Substitutions in a nanobody against a CARD domain-containing protein

The target is a CARD domain-containing protein from Myripristis murdjan, possibly just one domain of it: MPADERLRAVRTEFIERVSGPVLSSLLLQLRALNVINSREEETVKDVTPRPDKATKLIDMVINKGQEASSHMITILCELDEFLSAHLGLRDRR

The starting nanobody, numbered sequentially rather than by an antibody scheme: EVQLVESGGGVVQPGGSLRLSCVASRINFRRKNMAWYRQTPGNQRDWLATIFRSGLIIYADSVKGRFTVSRDNAKNTVYLQMNSLRPEDTALYYCRDLTSDYWGQGTLVTVSS

Backbone model:
């Protein structure tokens, strides 16, 4: 399944469950990888409340396509092993 | 209780090198994502690099090519090798456990003639 379709499938549960600290770190790392640019980072950074910020970020990444979505899945798996396992985003290893 | 202790700071000439260490205690270190930050007076802490538990490393553009991060899980230690140091690298350097959101107390690096 393409990475953007994988993110779309878990979108609602990601938004509900992601913590503020994980979301902030995810934003930081996606910016560092140039998945998002500095203007995009600013549009997400100040969004409140937390579920709205999560919504903005995941939708932005999904809309950027499969490569961007693959980076997000990789980083999320690194940042929050329990959430990524719960979402079914981790490979068998 | 978790503690992060940075060391290795000091005074160095421009163009010089330093190696910082951050020793973590009482955590499952191999499962933690670690990062380095720095702070100059009057400014927010700037992120420099992250080393994930998998060994994946991401650097800020400002230090890419000059700074190298590594970890030694057997010693519960993350390192920051800083090369080609410049006066603008003068700052208090912190390590951070990104997973648990703990910070160290910092180690001072001064780059001056």
């Amino acid at each position: 399944m393409p990475a953007d379709e994988r993110l779309r499938a878990v979108r609602t549960e990601f938004i509900e469950r992601v913590s503020g600290p994980v979301l902030s770190s995810l934003l930081l790392q996606l910016r560092a990888l140039n998945v998002i640019n500095s203007r995009e980072e600013e549009t997400v950074k100040d969004v409140t409340p937390r579920p709205d910020k999560a919504t903005k970020l995941i939708d932005m990444v999904i809309n950027k396509g499969q490569e961007a979505s693959s980076h997000m899945i990789t980083i999320l798996c690194e940042l929050d092993e329990f959430l990524s396992a719960h979402l079914g985003l981790r490979d068998r290893r | 209780e978790v503690q992060l202790v940075e060391s290795g700071g000091g005074v160095v000439q421009p163009g010089g090198s330093l190696r910082l260490s951050c020793v973590a205690s009482r955590i499952n270190f191999r499962r933690k994502n670690m990062a380095w930050y720095r702070q100059t007076p009057g400014n927010q802490r700037d992120w420099l690099a992250t080393i994930f538990r998998s060994g994946l490393i991401i650097y800020a553009d400002s230090v890419k090519g000059r700074f190298t991060v590594s970890r030694d899980n057997a010693k519960n230690t993350v390192y920051l090798q800083m090369n080609s140091l410049r006066p603008e690298d003068t700052a208090l350097y912190y390590c951070r456990d990104l997973t648990s959101d703990y910070w160290g107390q910092g180690t001072l690096v001064t780059v001056s003639s």

All structures here are modelled, so every effect on binding is a prediction rather than a measurement.

1. Q: The binder's CDR2 residues Leu56 and Tyr59 graze the target's Ile75 and Ala32, respectively. Is the L56A+Y59W mutant predicted to bind worse than the starting design?

A: Yes, worse, so the starting design stays. The mutant cannot be placed reliably on the target, which leaves no contacts to show which substitution is responsible.

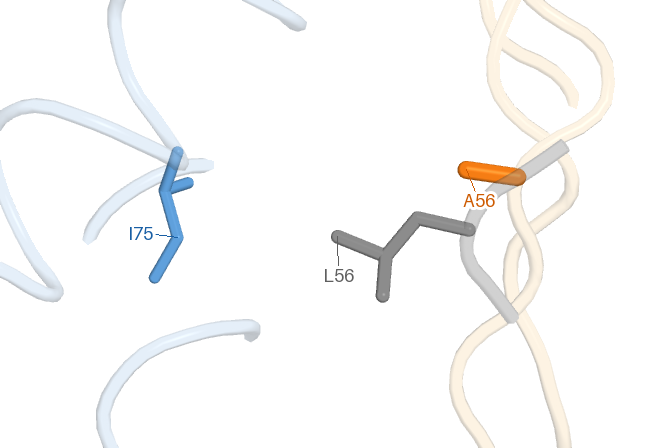
L56A beside target Ile75, with the old side chain gray, the new one orange and the target blue. Each close-up shows one of several predicted models, with close polar atoms joined by dashes; the text goes by what most predictions agree on, which may be fewer bonds.

2. Q: Binder Ile58 in CDR2 rests against the target's Gln29, Ala32 and Leu33, while Leu98 in CDR3 just reaches target Ser25. What does I58T+L98M do to the strength of the complex?

A: It is predicted to strengthen it, and this becomes the best design so far. Thr58 stays against Leu33 and hydrogen-bonds to Gln29, while Met98 lightly touches Ser25 and Gln29. Either the new hydroxyl or methionine's longer, more flexible chain could be helping.

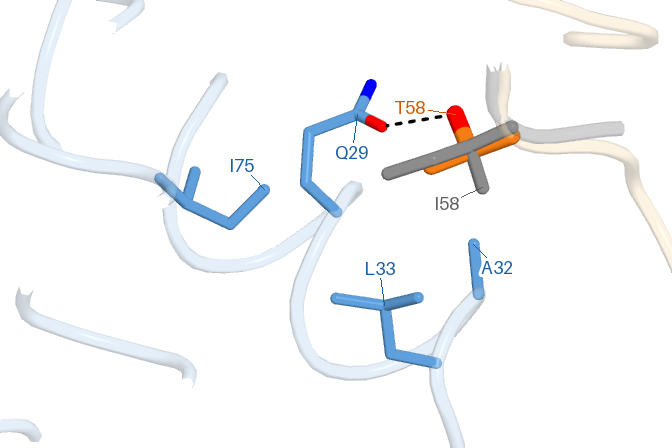
I58T with target Gln29, Ala32, Leu33 and Ile75.

3. Q: Binder Arg31 in CDR1 forms a salt bridge with target Glu81, and binder Leu56 skims target Thr74 and Ile75. How does R31M+L56S compare with the best design so far?

A: It probably underperforms by a wide margin and is dropped. No dependable bound arrangement emerges. Uncharged methionine cannot form the salt bridge, a plausible cost, though shrinking Leu56 to a polar serine may also matter.

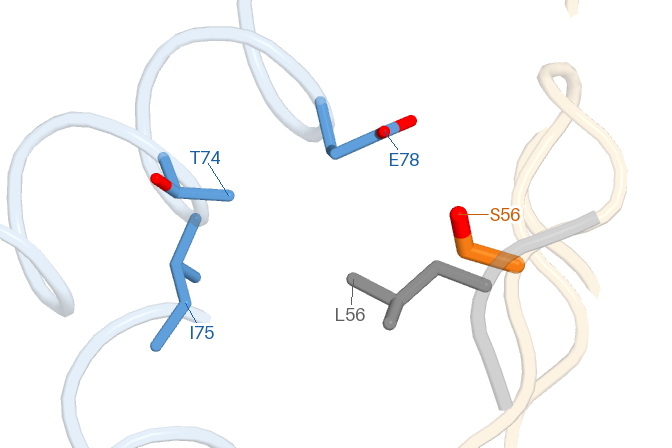
L56S with target Thr74, Ile75 and Glu78.

4. Q: Binder Asn33 in CDR1 hydrogen-bonds to the backbone of target Glu78. Is the N33A mutant expected to keep, gain or lose binding?

A: It is expected to gain a great deal, and N33A is carried forward. Ala33 itself only brushes target Leu79, but its neighbours adjust. Binder Thr50 settles against target Gln29, and backbone hydrogen bonds appear between binder Ser54 and target Glu78 and between binder Met98 and target Ser25. Binder Arg53 gives up its contacts with Glu78 and its salt bridge to target Glu81. A small nonpolar residue beside Leu79 may let the loops seat better, outweighing the lost bonds.

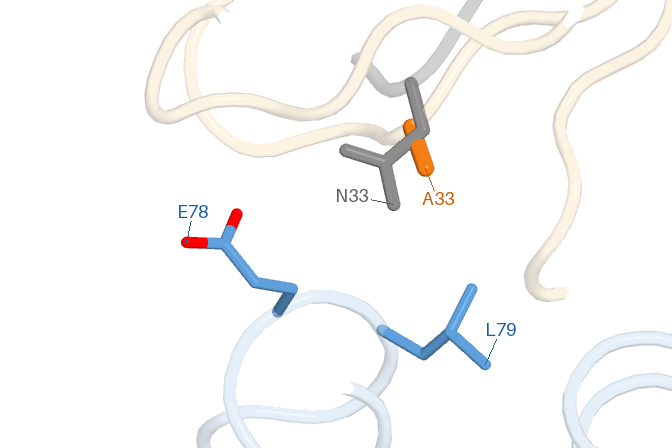
N33A with target Glu78 and Leu79.

5. Q: Binder Met98 now lies against target Ser25 and shares a backbone hydrogen bond with it. Is the M98N mutant predicted to bind worse than the best design so far?

A: Yes, far worse, so Met98 stays. Asn98 contacts target Leu79 instead of Ser25. Binder Arg53 regains its salt bridge, but binder Phe52 leaves target Ile75 and Ser54 loses its backbone bond to target Glu78. A short polar amide seems a poor stand-in for methionine's long nonpolar chain.

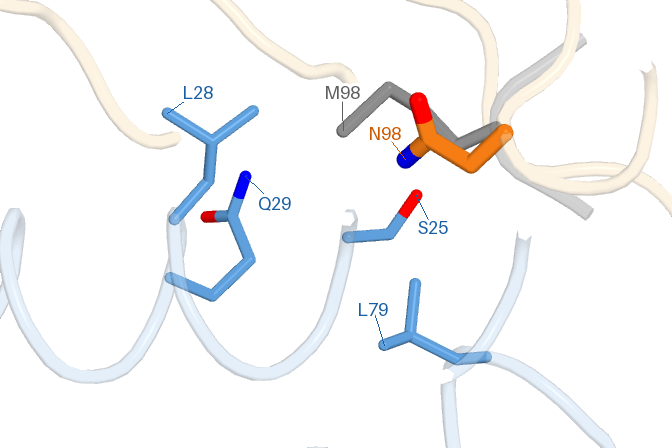
M98N with target Ser25, Leu28, Gln29 and Leu79.

6. Q: In the binder's CDR3, Met98 holds target Ser25 and Ser100 makes faint contact with target Pro21. What does M98L+S100D do to the strength of the complex?

A: It weakens the modelled complex greatly, and neither substitution is kept. Leu98 lies against target Leu79 rather than Ser25, and Asp100 finds no lasting partner, although binder Arg53 gains a backbone hydrogen bond with target Glu78. Branched leucine may fit less well than methionine, but the added negative charge could share the blame.

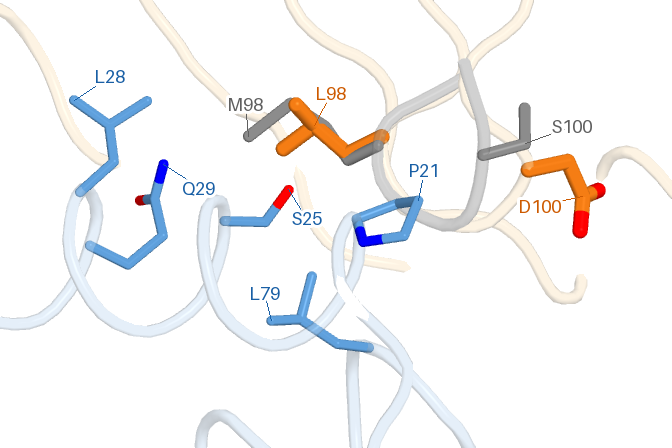
M98L+S100D with target Pro21, Ser25, Leu28, Gln29 and Leu79.

7. Q: Binder Ala33 brushes target Leu79, while binder Thr58 hydrogen-bonds to target Gln29 and leans on target Leu33. How does A33P+T58I compare with the best design so far?

A: It probably outperforms it, and both substitutions are carried forward. Pro33 sits more fully against Leu79, and the restored Ile58 keeps Leu33 without the hydrogen bond. Binder Arg53 recovers its salt bridge to target Glu81, while the binder loses the packing of Thr50 and Phe52 against target Gln29 and Ile75, respectively, and Ser54's backbone bond. Proline's compact ring plausibly suits the nonpolar Leu79, though its effect is not isolated.

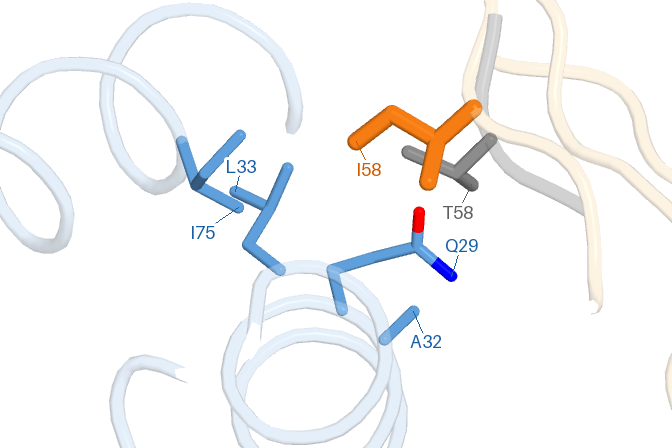
T58I with target Gln29, Ala32, Leu33 and Ile75.

8. Q: Binder Ser54 in CDR2 hydrogen-bonds to target Glu78, and binder Ser100 grazes target Pro21. Should we expect S54N+S100W to keep, gain or lose binding?

A: It is predicted to lose binding and is set aside. Asn54 engages Glu78 more extensively, adding packing and a backbone hydrogen bond, and binder Thr50 again nestles against target Gln29. However, Trp100 makes no stable contact and binder Thr99 leaves target Val22. The bulky tryptophan may disturb CDR3, though Asn54 cannot be cleared.

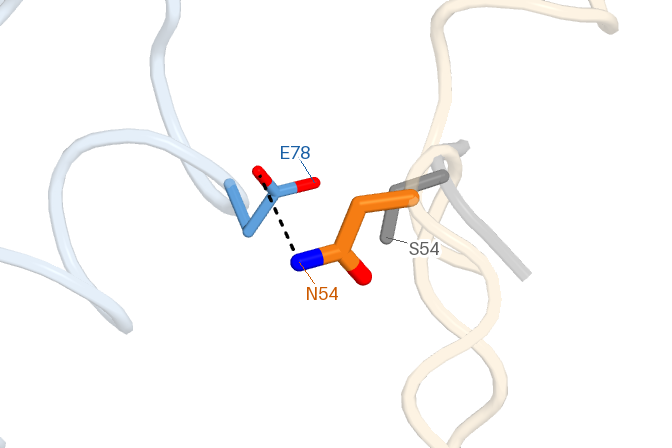
S54N with target Glu78.

9. Q: Binder Arg31 pairs with target Glu81, and Phe52 in CDR2 lies across the target's Gln29, Glu78 and Leu79. What does R31K+F52A do to the strength of the complex?

A: It is predicted to weaken it severely and is discarded. The mutant has no trustworthy position on the target. Lysine keeps the positive charge whereas alanine removes a central aromatic ring, so F52A is the likelier cause, though unproven.

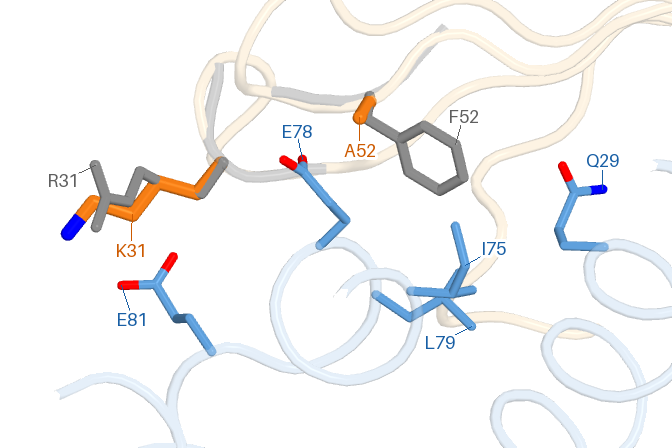
R31K+F52A laid onto the earlier design's pose, with target Gln29, Ile75, Glu78, Leu79 and Glu81.

10. Q: Binder Pro33 sits against target Leu79, and Asp101 in CDR3 against target Pro21. How does P33F+D101E fare against the best design so far?

A: It probably falls far short and is not kept. Phe33 reaches target Ser25 as well as Leu79, Glu101 only grazes target Lys45, and the whole binder shifts. Its Trp47, Thr50 and Met98 find new packing, but its Arg31, Trp47 and Phe52 lose the target's Glu81, Leu28 and Leu79, respectively. A large ring at position 33 may wedge the binder out of place.

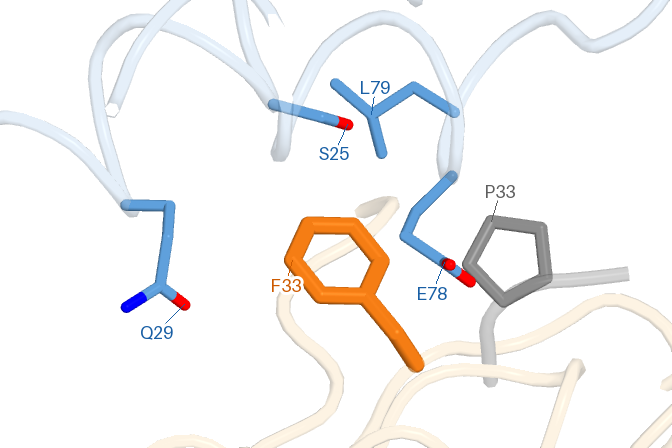
P33F with target Ser25, Gln29, Glu78 and Leu79.

11. Q: Binder Pro33 and Met98 engage target Leu79 and Ser25, respectively. Is the P33S+M98T mutant predicted to bind worse than the best design so far?

A: Yes, much worse, and both old residues stay. The modelled complex is too uncertain to read contacts from. Each substitution swaps a nonpolar side chain for a small polar one, so lost packing at either site is a reasonable guess.

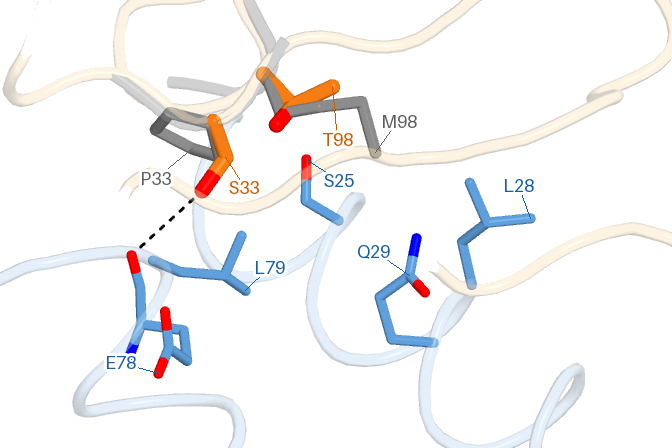
P33S+M98T with target Ser25, Leu28, Gln29, Glu78 and Leu79.

12. Q: Binder Phe52 covers target Gln29, Glu78 and Leu79, while binder Met98 holds target Ser25. Is F52K+M98L expected to keep, gain or lose binding?

A: A large loss is expected, and the mutant is dropped. It settles into no convincing orientation. Lysine would bring a charge where a flat ring covered Leu79, and leucine at 98 is already suspect, so both may contribute.

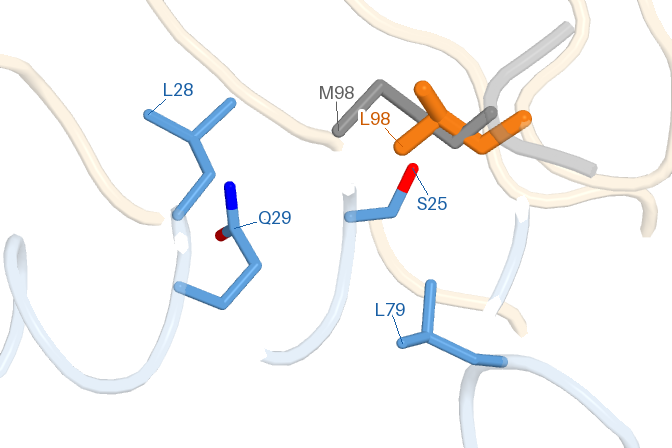
M98L laid onto the earlier design's pose, with target Ser25, Leu28, Gln29 and Leu79.

13. Q: Binder Arg53 in CDR2 lies along target Glu81 and forms a salt bridge with it, but is also near the like-charged target Arg90. Binder Ile58 rests on target Leu33. Is R53Y+I58T predicted to bind worse than the best design so far?

A: Yes, far worse, so neither is adopted. Tyr53 has no persistent contact, although Thr58 keeps Leu33 and hydrogen-bonds to target Gln29, against which binder Thr50 also settles. Since Thr58 is tolerated in earlier designs, losing the arginine probably costs more than any relief from repulsion returns.

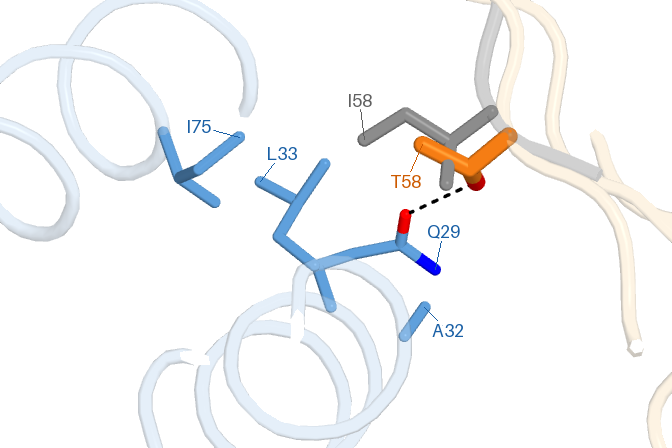
I58T with target Gln29, Ala32, Leu33 and Ile75.

14. Q: Binder Thr99 in CDR3 sits against target Val22. What does T99S do to the strength of the complex?

A: Nothing notable is predicted, and Thr99 stays. Ser99 lightly touches the target's Pro21, Val22 and Leu79, while binder Ile58 gains contact with target Gln29. Threonine's methyl group appears to matter little, or its loss is offset.

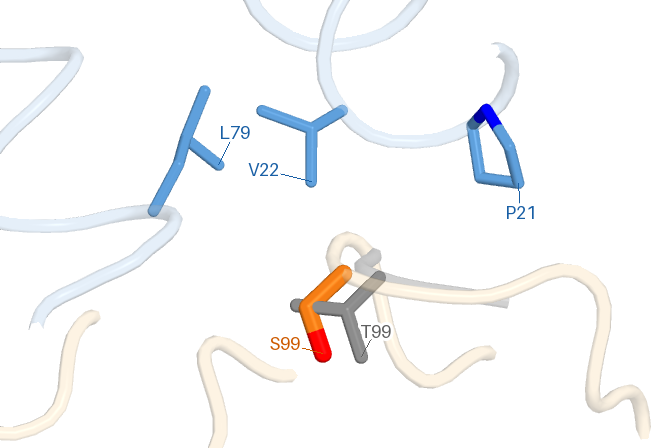
T99S with target Pro21, Val22 and Leu79.

15. Q: Binder Phe52 spans target Gln29, Glu78 and Leu79, and Arg96 in CDR3 skims target Pro21 and Ser25. How does F52Y+R96L compare with the best design so far?

A: It probably underperforms and is not kept. Tyr52 preserves the ring's contacts and adds a hydrogen bond to Gln29, which binder Met98 now also leans on, while Leu96 loses touch with the target. These contacts do not readily explain the decline.

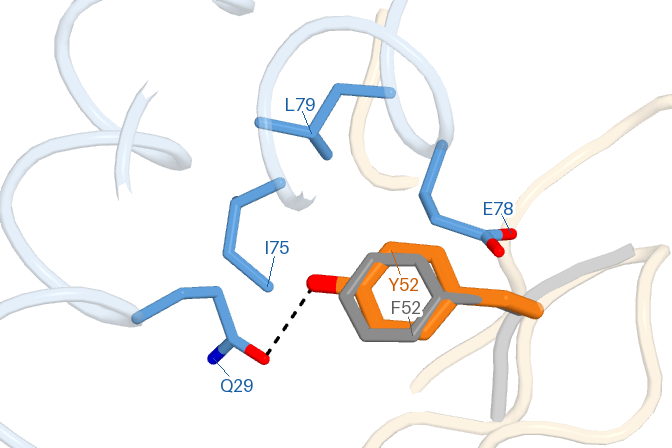
F52Y with target Gln29, Ile75, Glu78 and Leu79.

16. Q: Binder Met98 has both close contact and a backbone hydrogen bond with target Ser25. Is M98Y expected to keep, gain or lose binding?

A: It is expected to lose heavily, so Met98 remains. No reliable complex is found. A rigid, bulky ring may not fit a space that a slender, flexible chain can follow.

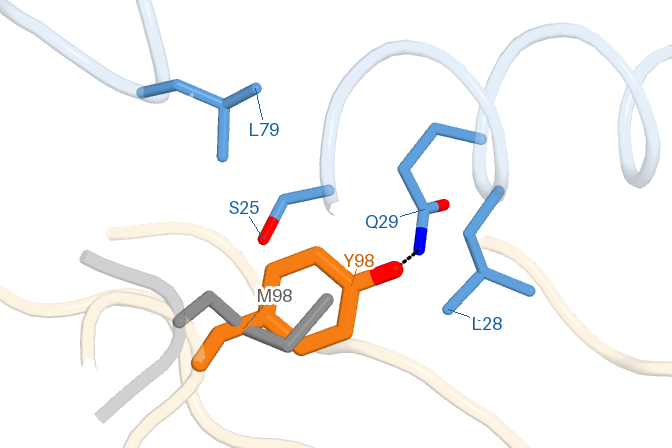
M98Y with target Ser25, Leu28, Gln29 and Leu79.

The best design overall is mutant 7, which differs from the start by N33P+L98M: EVQLVESGGGVVQPGGSLRLSCVASRINFRRKPMAWYRQTPGNQRDWLATIFRSGLIIYADSVKGRFTVSRDNAKNTVYLQMNSLRPEDTALYYCRDMTSDYWGQGTLVTVSS

Its interface is modelled with confidence, and it is predicted to bind far better than the starting nanobody.

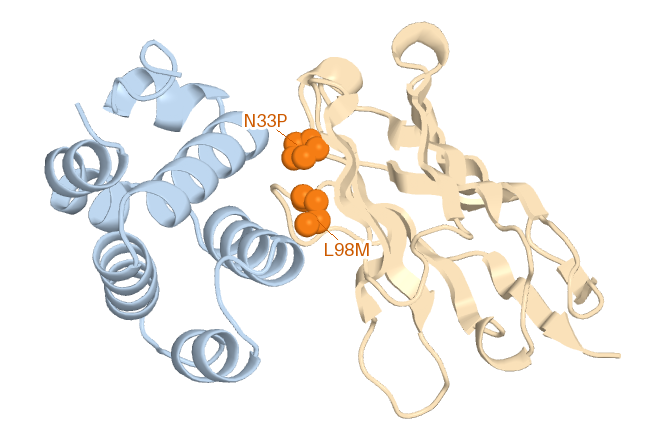
The whole final complex, with the target pale blue, the binder pale orange and the side chains of N33P+L98M as orange spheres.

So what does this target want from a binder? The predictions favor a compact nonpolar residue at binder position 33, proline or alanine, beside target Leu79, and methionine at 98 against target Ser25. They also favor keeping binder Phe52 across target Gln29, Glu78 and Leu79, and arginines at 31 and 53 facing target Glu81, although that evidence comes from paired substitutions.

Around this core, the binder's framework Trp47 covers target Leu28, Gln29 and Ala32, and its Thr50 and Ser54 offer hydrogen bonds to target Gln29 and Glu78. Binder Leu56 and Asp101 rest against target Glu78 and Pro21. Binder position 58 appears to accept isoleucine or threonine, and 99 threonine or serine.

The predictions argue against asparagine or tyrosine at 98 and, less directly, against branched residues there, bulk at 33, and removing the ring at 52 or the charges at 31 and 53. Overall, they seem to favor a good fit of shapes over extra hydrogen bonds.